Substitutions in a nanobody designed against a DUF2203 domain-containing protein

The target was a bacterial DUF2203 domain-containing protein.

Target sequence: MVIVVRDECRKVERVALDALNTAIAAKDSAYNERNQLIAFLARVLAGSGYTVGLGQHDPEDKEWEDDWRNIVYMELPSGQVSWHIHDSELDQFAWLPTYEKPWDGHDTPEKYRRLAKAGI

Starting nanobody, numbered sequentially along the chain: QVQLVESGGGLVQAGGSLRLSCAASGRTLSDHSTGWFRQAPGKEREFVAVVIANGGKTDYAHSVKGRFTISRDNAKNTVYLQMNSLKPEDTAVYYCAVLVIDSDDGLKLYWGQGTQVTVSS

All structures and binding outcomes described here were computed, not measured.

The predicted outcome for D104H was a wash relative to the reference, meaning the best design so far, which was then the starting nanobody. Neither aspartate nor histidine at this CDR3 position made steady contact with the target, which probably explains why removing the negative charge mattered so little. The substitution was not kept.

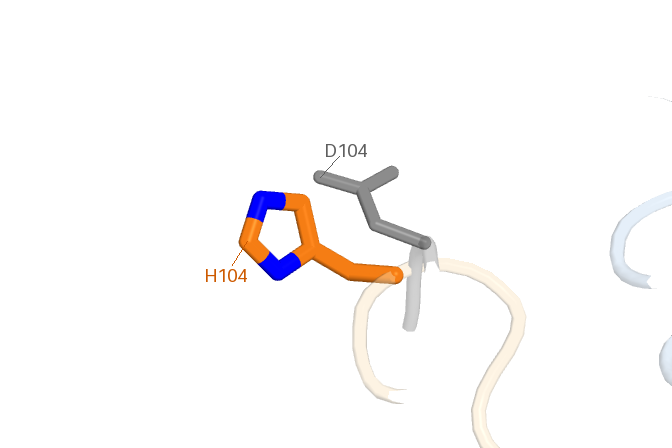
Close-up of D104H, with no target residue near enough to draw; in the close-ups, old side chains are gray, new ones orange and target residues blue. The close-ups each come from a single predicted structure, whose polar contacts are dashed; some don't hold up in repeat predictions, and the text doesn't count them.

The variant carrying S33N and S103T was predicted to bind better. In CDR1, N33 still lay against target V44 but lacked the hydrogen bonds that S33 had made to the backbone of target I120. In CDR3, T103 grazed target A116, whereas serine had no steady partner. Binder L99 gained contact with target L41, and binder L107 lost target Y112. These mixed changes did not clearly explain the improvement, and neither substitution could be credited alone. Both were carried forward in the new reference.

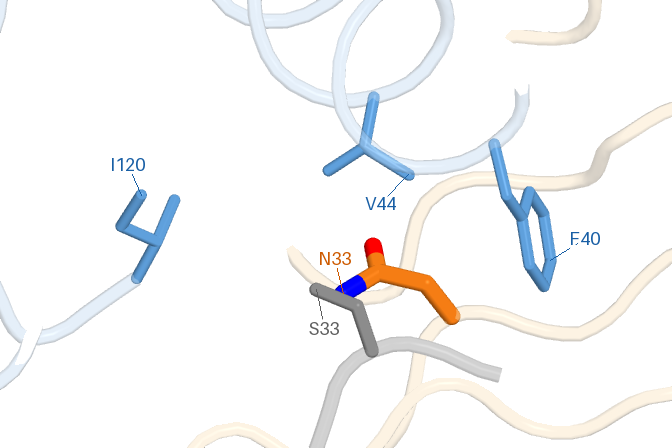
Close-up of S33N with target F40, V44 and I120.

T103E was scored computationally as a probably neutral change. Glutamate only brushed target A116, as threonine had, and binder L107 lost its contact with target L115. Position 103 appeared peripheral enough to tolerate a charge without profiting from it, and T103 was retained.

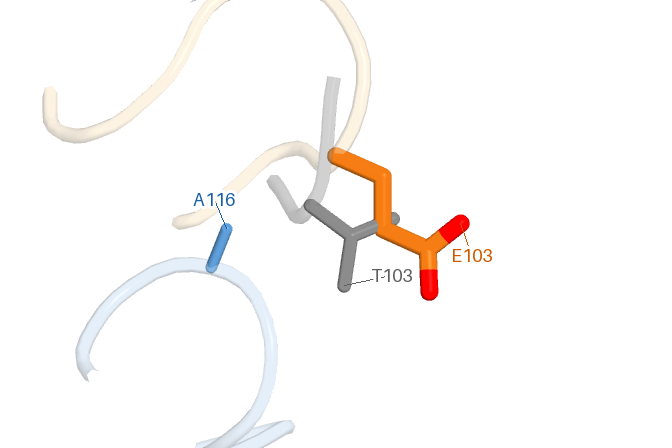
Close-up of T103E with target A116, the previous binder overlaid on the new pose.

Together, N33D and I52D were predicted to destabilize the complex severely. The variant could not be placed on the target with confidence. In the reference, binder N33 had rested on target V44, and I52 in CDR2 had covered target V44 and G47. Two carboxylates would be costly to bury against this nonpolar stretch of helix, although their separate effects were not resolved. Both were discarded.

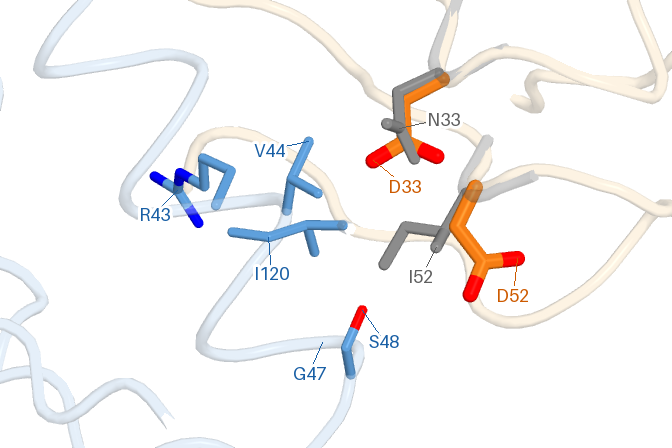
Close-up of N33D and I52D, overlaid on the earlier design's pose, with target R43, V44, G47, S48 and I120.

With A97G and L109Y in CDR3, expected affinity was far lower. Binder position 97 touched target F40 only lightly as either alanine or glycine. L109 had fitted against target Q36, L37 and F40, whereas tyrosine kept only L37 of these and reached target E33, hydrogen bonding to its backbone. Binder V50 also lost target F40, and binder W111 lost target Q36. The new hydrogen bond apparently did not make up for the lost packing, though added flexibility from glycine may also have contributed. The reference stood.

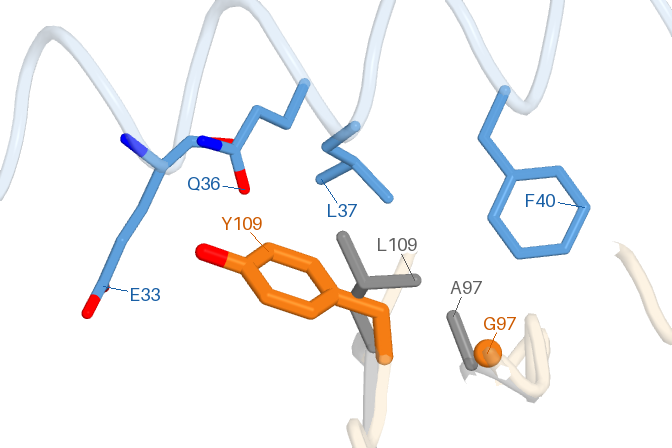
Close-up of L109Y and A97G with target E33, Q36, L37 and F40.

In the model, binding after N33Y moved sharply downward. No reliable pose was found. Serine and asparagine had both fitted beside target V44, so the much larger aromatic ring was probably too bulky for the space. N33 was kept.

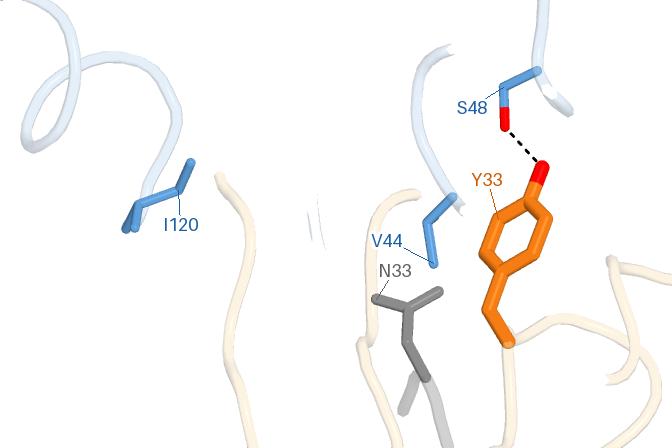
Close-up of N33Y with target V44, S48 and I120.

The computed outcome for L109H was a large loss. Like tyrosine, histidine contacted target E33 and L37 and gave up Q36 and F40. Binder A97 and L99 gained contacts with target F40 and V44, respectively, while binder I52 lost target G47. This single substitution showed that position 109 was sensitive in its own right, probably because a flat, polar ring could not reproduce leucine's branched, nonpolar fit. Leucine was retained.

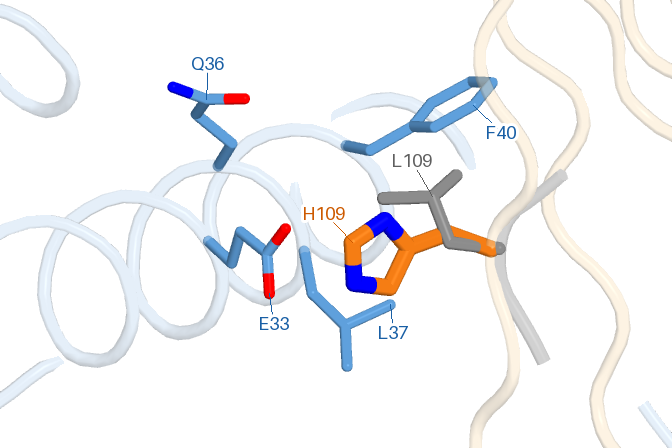
Close-up of L109H with target E33, Q36, L37 and F40.

The I52F variant was predicted to bind far worse. It yielded no dependable model of the complex. Isoleucine had sat against target V44 and G47, where the absence of a glycine side chain lets a partner approach the helix closely. Phenylalanine preserved the hydrophobicity, so its size and rigid shape were the likelier problem. I52 stayed in place.

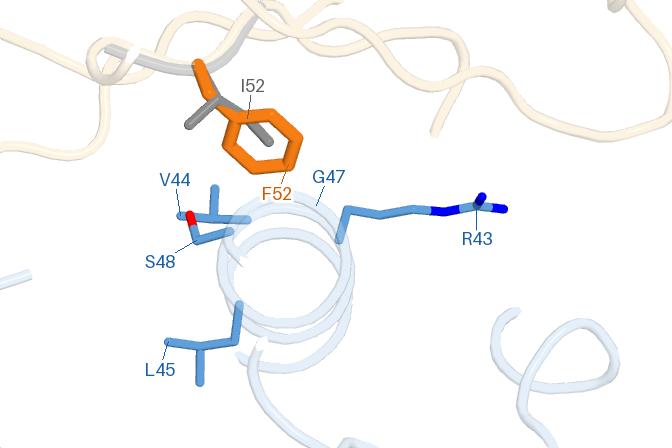
Close-up of I52F, overlaid on the earlier design's pose, with target R43, V44, L45, G47 and S48.

The pair L99A and L109E was computed to give a much poorer binder. Its position on the target was uncertain. In the reference, these two CDR3 leucines had together covered target Q36, L37, F40 and L41. Alanine would leave part of that largely hydrophobic surface unfilled, and glutamate would bring a charge to it. Either could have caused the decline, and neither was adopted.

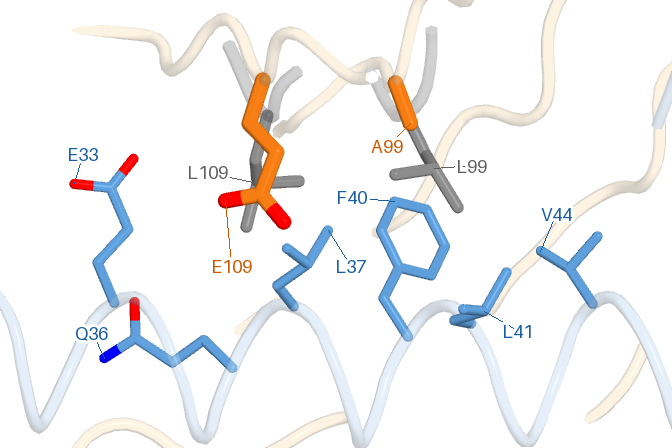
Close-up of L109E and L99A, overlaid on the earlier design's pose, with target E33, Q36, L37, F40, L41 and V44.

The combination of T103Y and L107M was predicted to destabilize the complex markedly. Tyrosine made fuller contact with target A116 than threonine had, but methionine held only target L37, where leucine had also reached L115. The salt bridge between binder D59 and target R43 disappeared as well. A flexible methionine may have bridged the two target leucines poorly, or the tyrosine may have displaced the loop. The reference was unchanged.

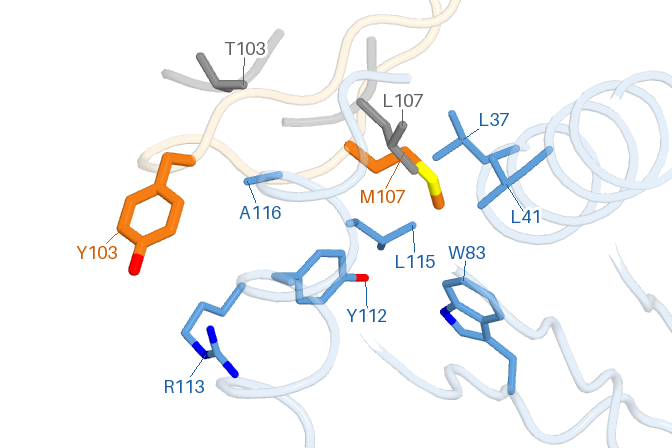
Close-up of L107M and T103Y with target L37, L41, W83, Y112, R113, L115 and A116.

Once I101V and L109T were introduced, modelled affinity was much lower. Valine preserved the contact of binder position 101 with target I120, while threonine kept target L37 and F40 but lost Q36. Binder A97 gained contact with target F40, and binder E44 no longer lay near the like-charged target E89. These modest changes did not fully account for the drop, although both side chains were shorter and presumably buried less nonpolar surface. Neither was kept.

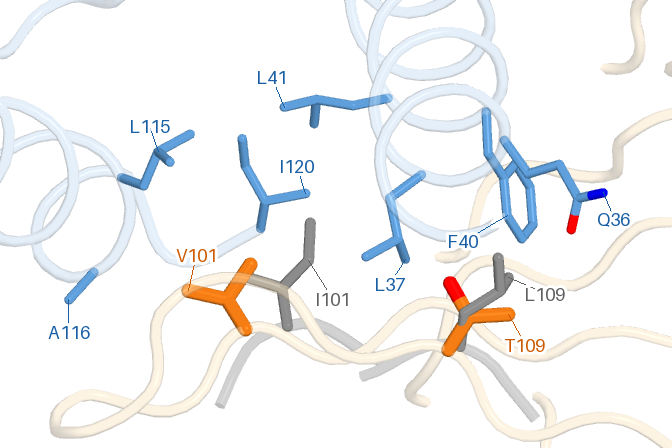
Close-up of L109T and I101V with target Q36, L37, F40, L41, L115, A116 and I120.

According to the model, G35L sent binding steeply downward. No trustworthy pose emerged. G35, at the end of CDR1, had only just touched target F40. Its lack of a side chain probably left room for that aromatic ring, room that leucine would have occupied. Glycine was retained.

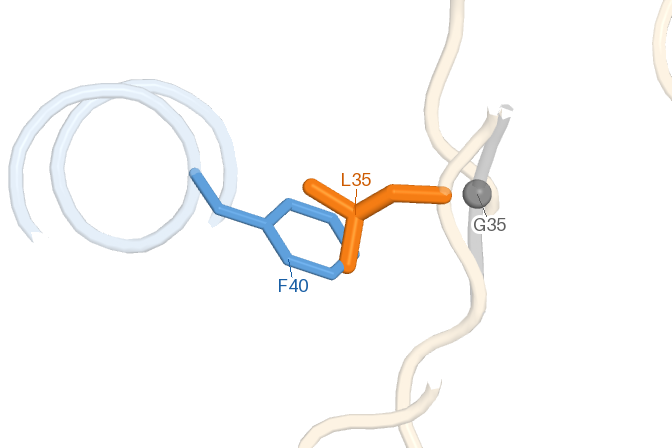
Close-up of G35L, overlaid on the earlier design's pose, with target F40.

The predicted outcome for G35S with I101L was a loss. Serine pressed more closely on target F40, which also gained contacts with binder N33 and A97. Leucine at binder position 101 exchanged target I120 for L115 and A116. The added contacts around F40 may have reflected crowding, but the effect could not be separated from the shift at position 101. Both substitutions were dropped.

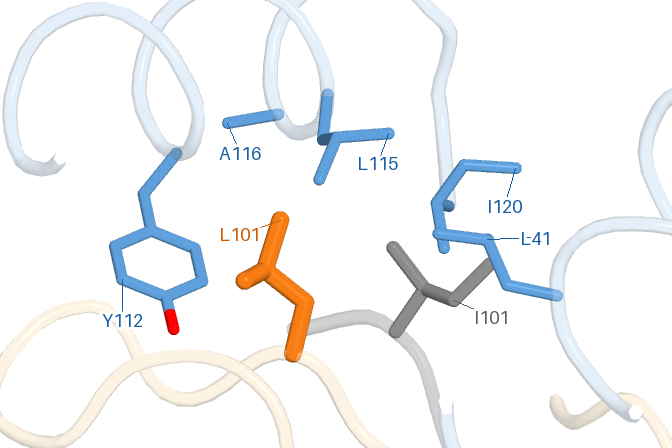
Close-up of I101L with target L41, Y112, L115, A116 and I120.

The L107P variant was predicted to bind far better. Proline kept leucine's contacts with target L37 and L115 and added L41 and Y112, spanning two helical segments. Nearby, binder I101 gained target L115 and A116, and binder T103 settled against A116. The compact nonpolar ring probably seated more snugly, and its restricted backbone may have held CDR3 in a shape that helped its neighbors pack. This variant became the reference.

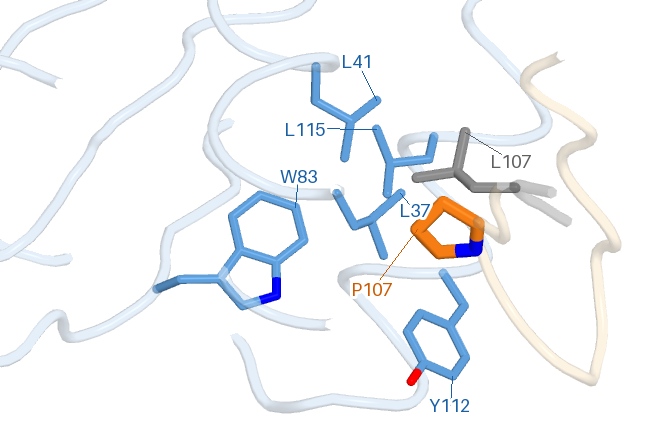
Close-up of L107P with target L37, L41, W83, Y112 and L115.

K108E with L109E was rated a much weaker binder in the predictions. Binder position 108 skimmed target L37 with either charge, while E109 kept L37 but lost target Q36 and F40. Binder F47 and V50 also lost F40, and the salt bridge from binder D59 to target R43 broke. New contacts from binder A97, L99 and I101 to target F40, V44 and L41, respectively, did not compensate. A carboxylate probably suited the nonpolar site at 109 poorly, though K108E may have contributed. Neither was carried forward.

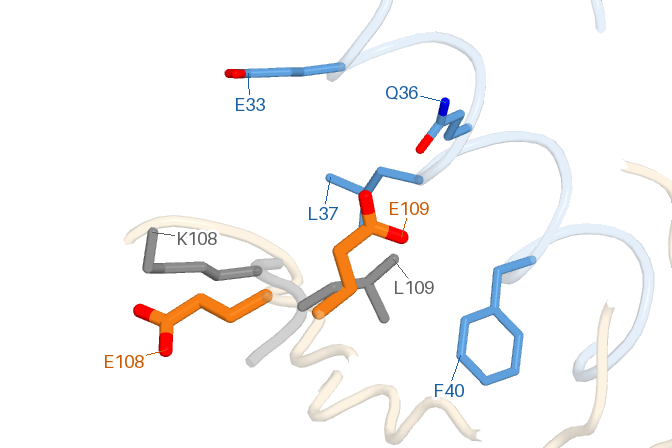
Close-up of L109E and K108E with target E33, Q36, L37 and F40.

G35V was predicted to destabilize the complex strongly. Valine packed against target F40, as did binder A97, but framework residue F47 lost that contact, and framework residues F37 and R45 lost target Q36. The branched side chain appeared to act as a wedge between the target helix and the nanobody framework, consistent with the result for leucine. G35 remained.

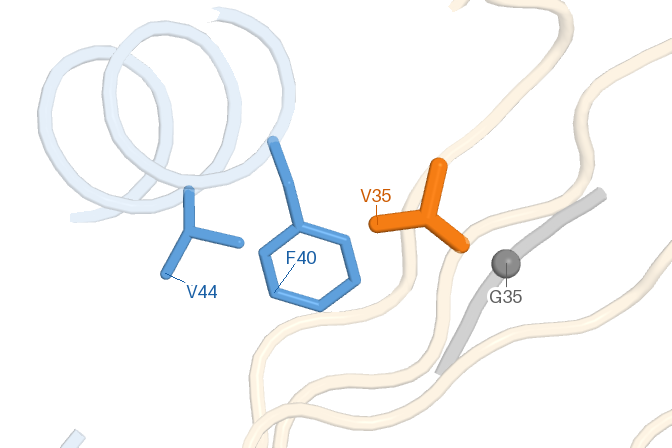
Close-up of G35V with target F40 and V44.

With N54L in the sequence, expected affinity was essentially unchanged. This CDR2 position had no lasting target contact as either asparagine or leucine, so the added hydrophobic surface apparently had nothing to pack against. The reference kept N54.

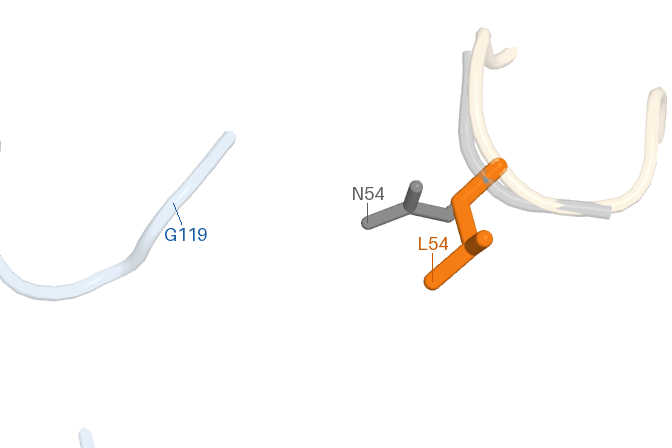
Close-up of N54L with target G119.

In the model, binding after G35F and I52M fell far below that of the reference. The variant had no convincing pose. Phenylalanine would presumably compete with target F40 for the space over binder position 35, and methionine replaced the branched side chain that had fitted target V44 and G47. The earlier results at position 35 made G35F a sufficient explanation, leaving the effect of I52M unknown. Both were discarded.

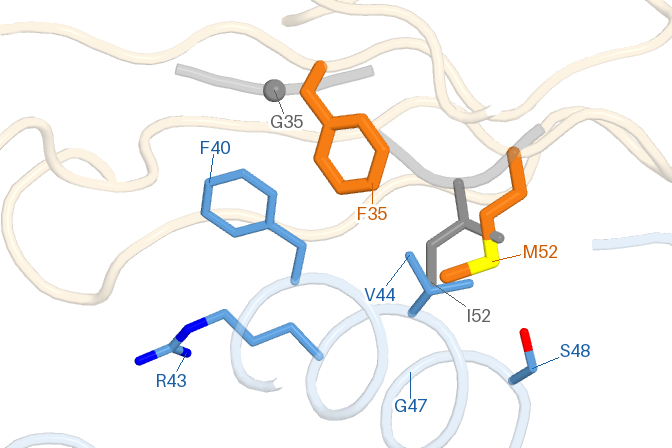
Close-up of I52M and G35F with target F40, R43, V44, G47 and S48.

The best design overall carried S33N, S103T and L107P. It had a confidently modelled interface and was predicted to bind far better than the starting nanobody.

Final sequence: QVQLVESGGGLVQAGGSLRLSCAASGRTLSDHNTGWFRQAPGKEREFVAVVIANGGKTDYAHSVKGRFTISRDNAKNTVYLQMNSLKPEDTAVYYCAVLVIDTDDGPKLYWGQGTQVTVSS

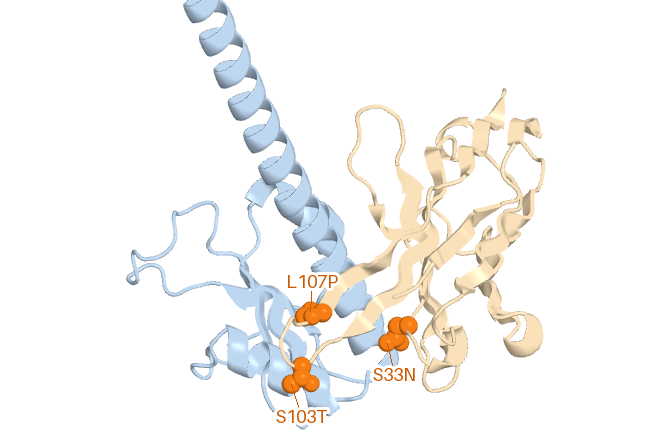
The final complex, with the target in pale blue, the binder in pale orange and side chains that differ from the start as orange spheres.

The predictions favored a closely fitted, largely nonpolar surface along the target helix bearing L37, F40, L41 and V44. Binder F37, F47, V50, L99 and L109 surrounded target F40, with glycine at binder position 35 apparently leaving room for the ring. Leucine was favored at binder position 109, isoleucine at 52 and a small neutral residue at 33. Proline at 107 gave the only large improvement, linking target L37 and L41 to Y112 and L115, while binder I101 covered target L115, A116 and I120. At the margins, binder D59 and the Y60 backbone made polar contacts with target R43, and binder F37, R45 and W111 lay against target Q36, although these were not varied.

The predictions disfavored added bulk at binder position 35, aromatic rings at 33 and 52, and every variant that replaced L109 or put a charge against the nonpolar patch. Changes at binder positions 54 and 104, and glutamate at 103, were tolerated without benefit. Overall, the models favored side chains shaped to the available space over those that merely added size or hydrophobicity.